# Exploring a minibinder for an Enterococcus PRD domain-containing protein

The target is a PRD domain-containing protein from Enterococcus.

Target sequence: MFLDKLGERLGKYEIGTGVMVTGFYYCLYITMIRNKNGHIISLPRRIKEIDFSNETDFLLMSELIPLIKKEYGISIHQDEIIWLFLIIISKRTIDHIEQETVFLEKYNQWPEIDPVIESYFQLFNIDRKTNPILSTFLSAFFLGRKINNEMAPILNKLLNEEIIIIKGLYGLAYEKNRQFIQKNQPLLSFSEKYLEDIIASLTMYTEILFSYYSPKKTVLFLLEGNHLLVQLIKVQANQLLSKQYHVLFVPLHELTEERLNVEHVDLIVTNYRPYLLDYQLNKDYLLINRVPNRNDWVNIFTQLNPLLNSML

Starting minibinder: LKEELEKLIDQAIEQFKYLVDGDLDKYDEELFHDIMMKIINITDNNPDDDEIRSMFYSFIHRIFMYIKEHSQ

Predicted starting complex, target first:
């Protein structure tokens, strides 16, 4: 059968070809209904000017569309072919960071995504600069939702039972994400009809994403003492913590209340008790000995990783 | 599972015909989308089942032929 043979050719492409085959035909259906109604999608100029000649999946689709036209008498405008390609490649993964990077570089036509992602990281108290993998995946997620919204907002729709399951399992995360999406909706401009579907999708995606790529917590050291002793403590902290955490050092004489409030800091560690009394810190803090002992380092690890604390 | 897929396909074709025939009072776009997602989920979760794959492509062929026959 003609479509079965086309499906076999499509199924040989790694990005979405095995899953994309069925999605391709559904998106093709949507395009045909739009053409029947005389509606042609308008592409941003920058997307129209992209050279797709090196995109294997685009070339395959371009070869298939004339064959579908011959078989079914269905004409598809060039801009619809480009949208079909974008929908197919907009499926998001969490284990192929290089694919998501290319996706953002080539196809992000929505400048509002970057400030929305920055706002998301601020909401979760995550330093975006030290979490580029999370930044890339989240940006690509929103780009995929924007592409779907432009093509047909219903493409963002979930099954109702999926939404119910997510609200039940991750209700607190769902509500936090709902508030975030509603706050940013003036910039995002998603269709209101499928906003809850997008919120549930974001909740599922971030629960999976944070499970794989836990945000790197930031530890700020405020150290007092002999210059060489402070350097030795810095070396120890970097050796013990820098693989899993972002480690910052601020000299006590350079410290300001403003700097503490602006930095994305998860734990403040100091060997100088008077500072804790002079600054009403709004962050978690830990007082250690002037020269940290083994227990001081264990306490730092335990405070940064609550699961480790429960194992002790 | 194949019986469930056949039932879903029958439901999808019923909705699709409402749209193409212009009986828009009976066409439920969201129901059709949900049925399509369920059909796609079954097909994608069983990639090695030749009968399920053939059922999907036969379904898509029927839709496209119906559009062709009812195109203005």

All structures and binding effects described here are predicted by computer, not measured in a laboratory.

## 1. Leucine in place of Phe56

Is a binder with leucine in place of Phe56 expected to keep, gain or lose binding?

Prediction: likely to keep it. On the binder's third helix, Phe56 rests against the target's Thr22 and Tyr25. The smaller leucine retains only Thr22, but new packing elsewhere may compensate. The starting sequence remains the working design.

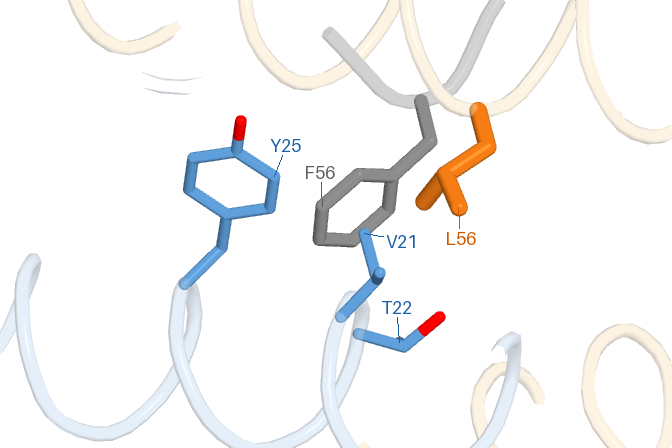
Leucine (orange) in place of Phe56 (gray), with the target's Val21, Thr22 and Tyr25 in blue. Here and below, any dashes link polar atoms that lie close in one sampled model; the description keeps to bonds found in a majority of the models.

## 2. Aspartate in place of Glu30

Does binding rise with aspartate in place of Glu30, on the second helix?

Prediction: yes, it rises. Both acids form a salt bridge with the target's Lys193, hydrogen-bond to Tyr194, and pack against Lys157 and Tyr194. A shorter side chain may be easier to hold still, but the unchanged contacts do not explain the gain. This mutant becomes the working design.

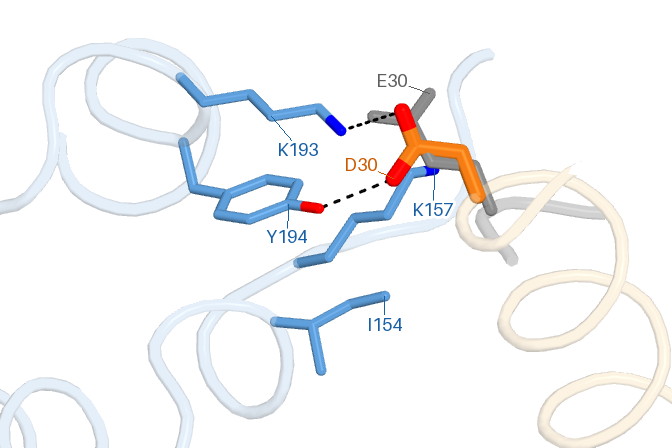
Aspartate in place of Glu30, with the target's Lys157, Lys193 and Tyr194.

## 3. Aspartate in place of Glu29

Does aspartate in place of Glu29 make the binder stickier?

Prediction: no, about equally sticky. Glu29, on the second helix, leans on the target's Ile154, which the shorter aspartate only grazes. That packing seems to contribute little, and Glu29 stays.

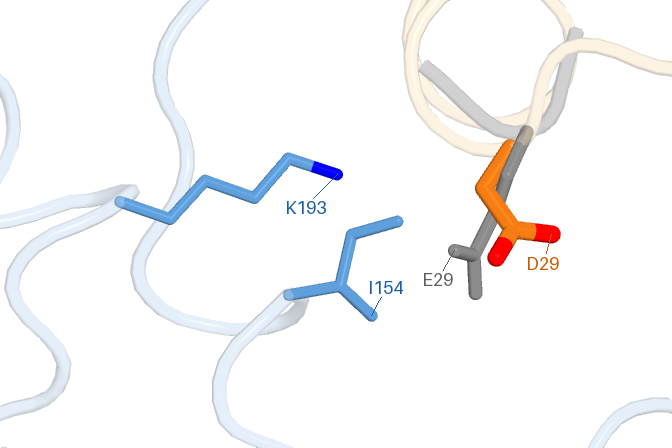
Aspartate in place of Glu29, with the target's Ile154 and Lys193.

## 4. Phenylalanine in place of Leu19

Should phenylalanine in place of Leu19 go into affinity maturation?

Prediction: no, it seems to undermine binding. Either side chain reaches from the first helix to the target's Ile33, but in the mutant the binder's Ile67 loses touch with that residue. The bulkier ring may crowd a shared hydrophobic patch, so Leu19 stays.

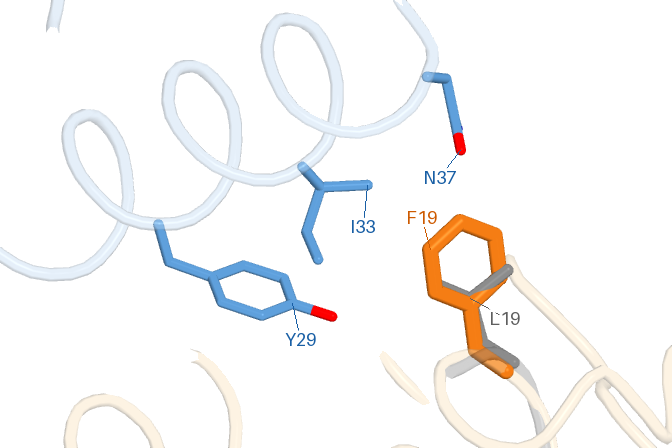
Phenylalanine in place of Leu19, with the target's Tyr29, Ile33 and Asn37.

## 5. Leucine in place of Phe32

Does leucine in place of Phe32 give better affinity than the working design has?

Prediction: no, poorer affinity. Phe32, on the second helix, packs against the target's Tyr29, while leucine finds no stable partner. Contacts shift elsewhere too, and the salt bridge from the binder's Arg53 to the target's Asp4 disappears. The ring's reach probably matters, and Phe32 is kept.

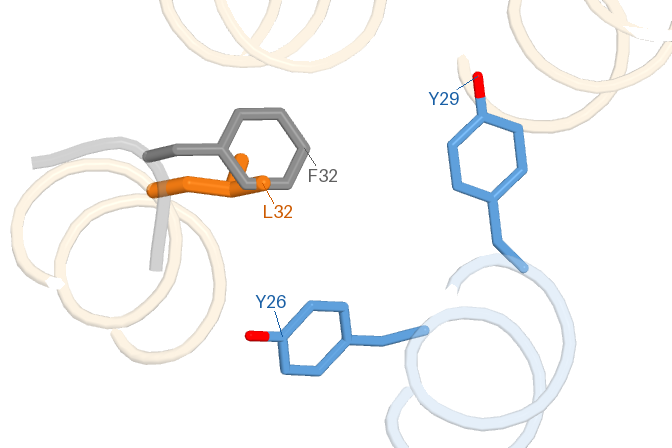
Leucine in place of Phe32, with the target's Tyr26 and Tyr29.

## 6. Leucine in place of Phe64

What should happen to binding with leucine in place of Phe64?

Prediction: a large loss is likely. From the third helix, Phe64 nestles among the target's Leu3, Tyr25, Leu28, Tyr29, Met32 and Tyr72. Leucine picks up Phe2 but lets go of Tyr25 and Leu28, while the binder's Phe16 and Phe32 both leave the target's Tyr29. Hydrophobicity alone appears insufficient, and the mutation is dropped.

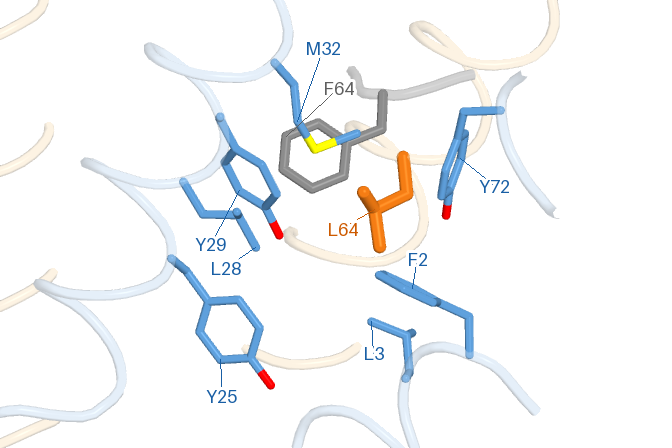
Leucine in place of Phe64, with the target's Phe2, Tyr25, Leu28 and their neighbors.

## 7. Alanine in place of Phe64

Does binding rise with alanine in place of Phe64?

Prediction: no, it falls, though less steeply than with leucine. Of the ring's partners on the target, alanine keeps only Tyr29 and Tyr72, presumably leaving the pocket underfilled. The contacts do not explain why it fares better than leucine. Phe64 stays.

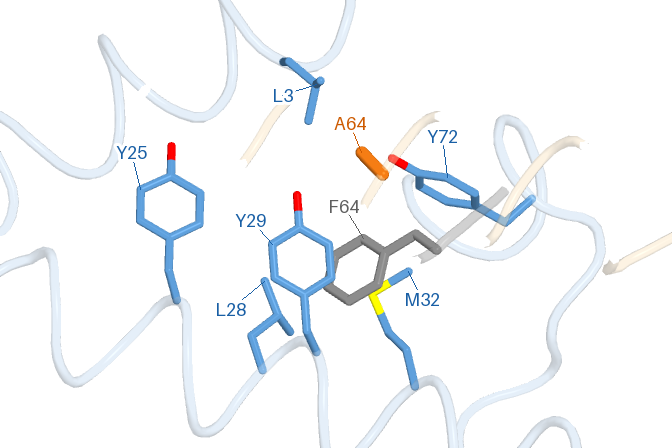
Alanine in place of Phe64, with the target's Tyr25, Tyr29, Tyr72 and their neighbors.

## 8. Tryptophan in place of Phe64

Is the binder stickier with tryptophan in place of Phe64?

Prediction: no, much less sticky. The larger ring keeps the target's Leu3, Leu28, Met32 and Tyr72 and adds Phe2, but loses Tyr25 and Tyr29. Smaller and larger replacements alike give up Tyr25, suggesting that the pocket selects for phenylalanine's shape. The working design is unchanged.

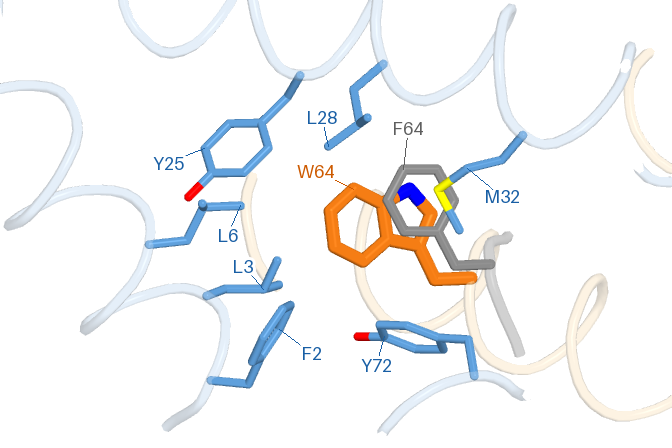
Tryptophan in place of Phe64, with the target's Phe2, Tyr25, Leu28 and their neighbors.

## 9. Asparagine in place of Phe16

Does asparagine in place of Phe16 belong in the next round?

Prediction: yes, it seems to boost binding. On the first helix, Phe16 simply packs against the target's Tyr29. Asparagine keeps that contact and adds a hydrogen bond, plausibly a good match for a tyrosine's polar hydroxyl. A new salt bridge between the binder's Glu29 and the target's Lys193 may also help. Asn16 joins Asp30 in the working design.

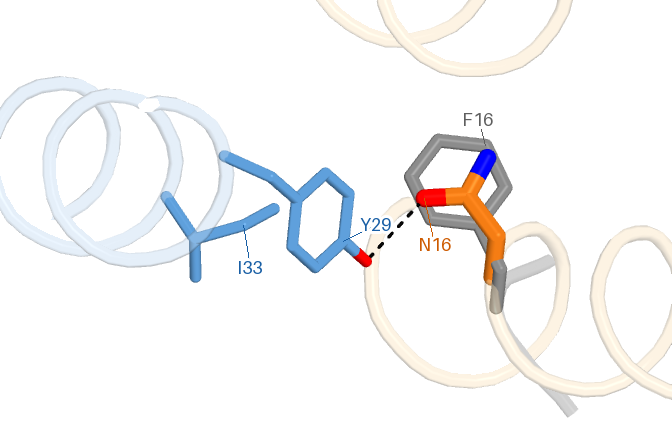
Asparagine in place of Phe16, with the target's Tyr29 and Ile33.

## 10. Aspartate in place of Val20

Does aspartate in place of Val20 improve on the working design's affinity?

Prediction: no, affinity is poorer. Val20, on the first helix, merely brushes the target's Ile33 and Lys36. Aspartate forms a salt bridge with Lys36, but the binder's Glu29 loses its own to the target's Lys193. The new pairing may not repay the cost of putting a charge near hydrophobic Ile33. Val20 stays.

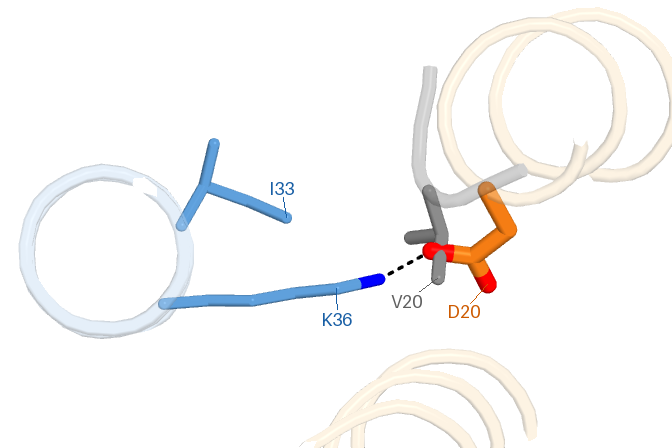
Aspartate in place of Val20, with the target's Ile33 and Lys36.

## 11. Glutamate in place of Asp30

Would glutamate in place of Asp30 keep, gain or lose binding?

Prediction: likely to keep it. The restored glutamate makes the same contacts with the target's Lys157, Lys193 and Tyr194, although the binder's Glu29 and Arg53 lose their salt bridges. Aspartate's earlier advantage does not show with Asn16 present, so it may depend on context. Asp30 is retained.

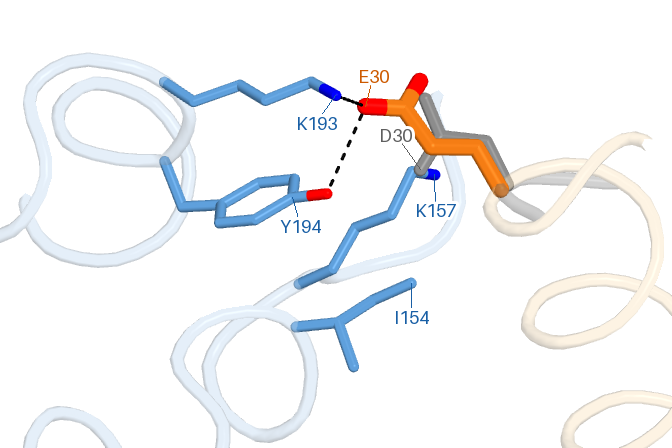
Glutamate in place of Asp30, with the target's Lys157, Lys193 and Tyr194.

## 12. Threonine in place of Ser58

Does binding rise with threonine in place of Ser58?

Prediction: no, it stays flat. At this third-helix position, both residues only skim the target's Met1, so the extra methyl group seems to have little to grip. Ser58 stays.

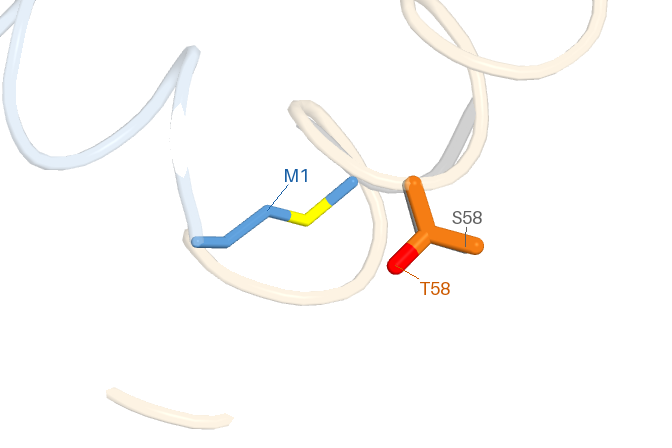
Threonine in place of Ser58, with the target's Met1.

## 13. Arginine in place of Lys68

Does arginine in place of Lys68 make for a stickier binder?

Prediction: no, about equally sticky. Near the end of the third helix, either long, positive side chain hydrogen-bonds to the backbone of the target's Glu71 and lies against Tyr72. They appear interchangeable, and Lys68 stays.

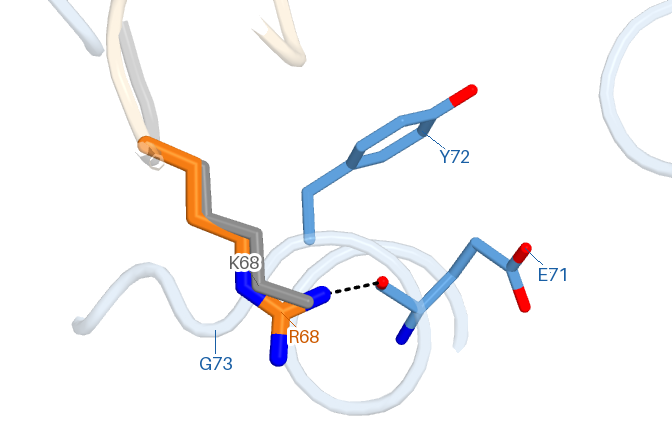
Arginine in place of Lys68, with the target's Glu71 and Tyr72.

## 14. Tyrosine in place of Val20

Should tyrosine in place of Val20 be taken forward?

Prediction: no, it seems to weaken binding. Tyrosine packs against the target's Lys36, which valine hardly reaches, but the binder's Glu29, Phe56 and Ile67 lose contacts with the target's Lys193, Tyr25 and Ile33, respectively. As with aspartate, engaging Lys36 seems to cost more than it earns. Val20 remains.

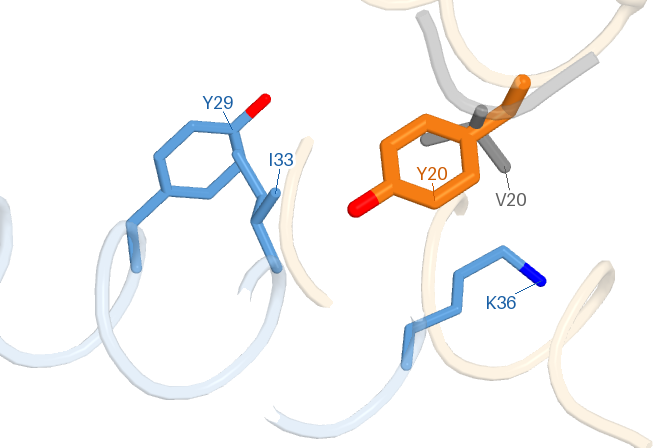
Tyrosine in place of Val20, with the target's Tyr29, Ile33 and Lys36.

## 15. Alanine in place of Lys68

Does alanine in place of Lys68 offer better affinity?

Prediction: no, about equal affinity. Alanine still touches the target's Tyr72 but gives up the hydrogen bond to the Glu71 backbone. Neither that bond nor the positive charge appears essential. The working design keeps Lys68.

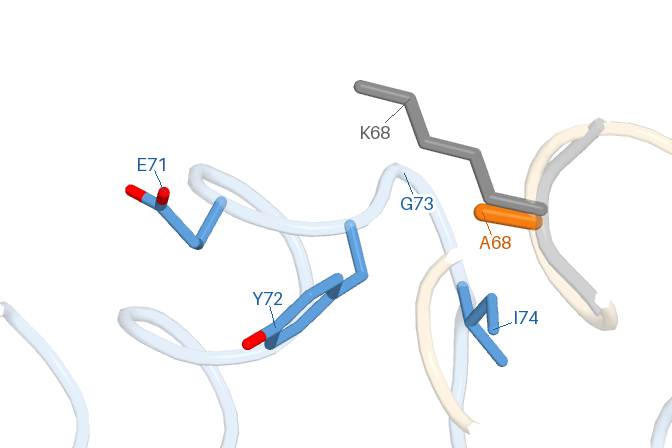
Alanine in place of Lys68, with the target's Glu71 and Tyr72.

## 16. Aspartate in place of Asn41

How is binding expected to respond to aspartate in place of Asn41?

Prediction: it likely holds steady. Asn41, on the second helix, only grazes the target's Leu159, and aspartate has no lasting contact. The added charge probably lies too far out to matter, and Asn41 stays.

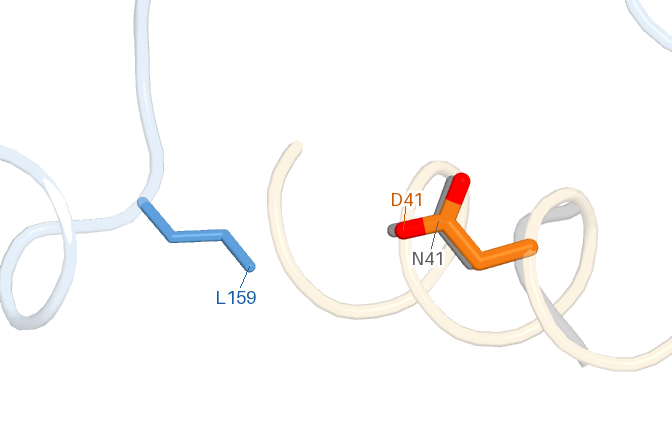
Aspartate in place of Asn41, with the target's Leu159.

## 17. Leucine in place of Met36

Does binding rise with leucine in place of Met36?

Prediction: no, it falls sharply. Both residues pack from the second helix against the target's Tyr26, so the contacts do not account for the drop. Perhaps flexible, unbranched methionine fits where branched leucine cannot settle. Met36 is kept.

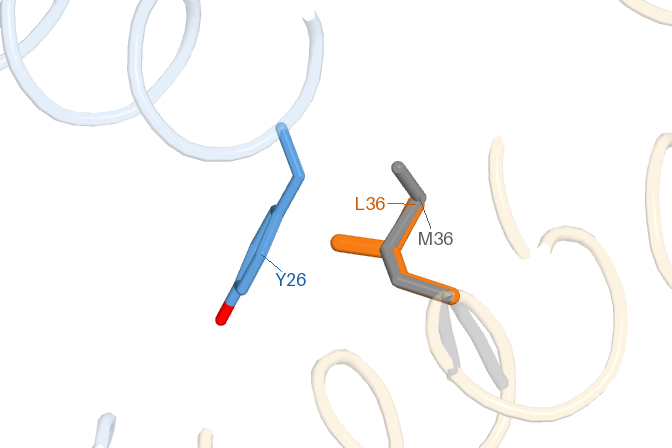
Leucine in place of Met36, with the target's Tyr26.

## What this target wants

The best design is mutant 9, carrying aspartate in place of Glu30 and asparagine in place of Phe16. It is predicted to bind far better than the starting sequence, with a confidently modelled interface.

Final design: LKEELEKLIDQAIEQNKYLVDGDLDKYDEDLFHDIMMKIINITDNNPDDDEIRSMFYSFIHRIFMYIKEHSQ

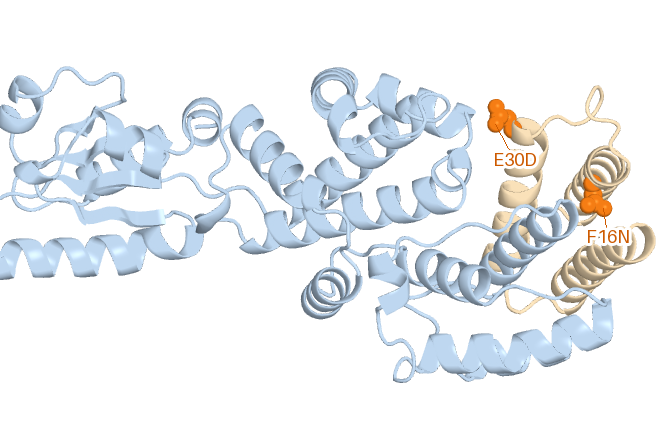
The final complex, with the target in pale blue, the binder in pale orange and the mutated side chains as orange spheres.

The predictions favor a closely fitted hydrophobic center: phenylalanine at binder position 64 in the pocket lined by the target's Tyr25, Leu28, Met32 and Tyr72, methionine at 36 against Tyr26, phenylalanine at 32 against Tyr29, and leucine at 19 against Ile33.

Around it, they favor asparagine at binder position 16, hydrogen-bonded to the target's Tyr29, and an acid at 30 facing Lys193 and Tyr194. The binder's His33, Asp34, Tyr57 and His61 also make modelled contacts but remain untested, while positions 29, 41, 56, 58 and 68 tolerate the mutations tried.

They argue against reshaping the central side chains, especially Phe64 and Met36, even with another hydrophobic residue, and against trading the binder's small Val20 for an acid or a bulky ring that reaches the target's Lys36.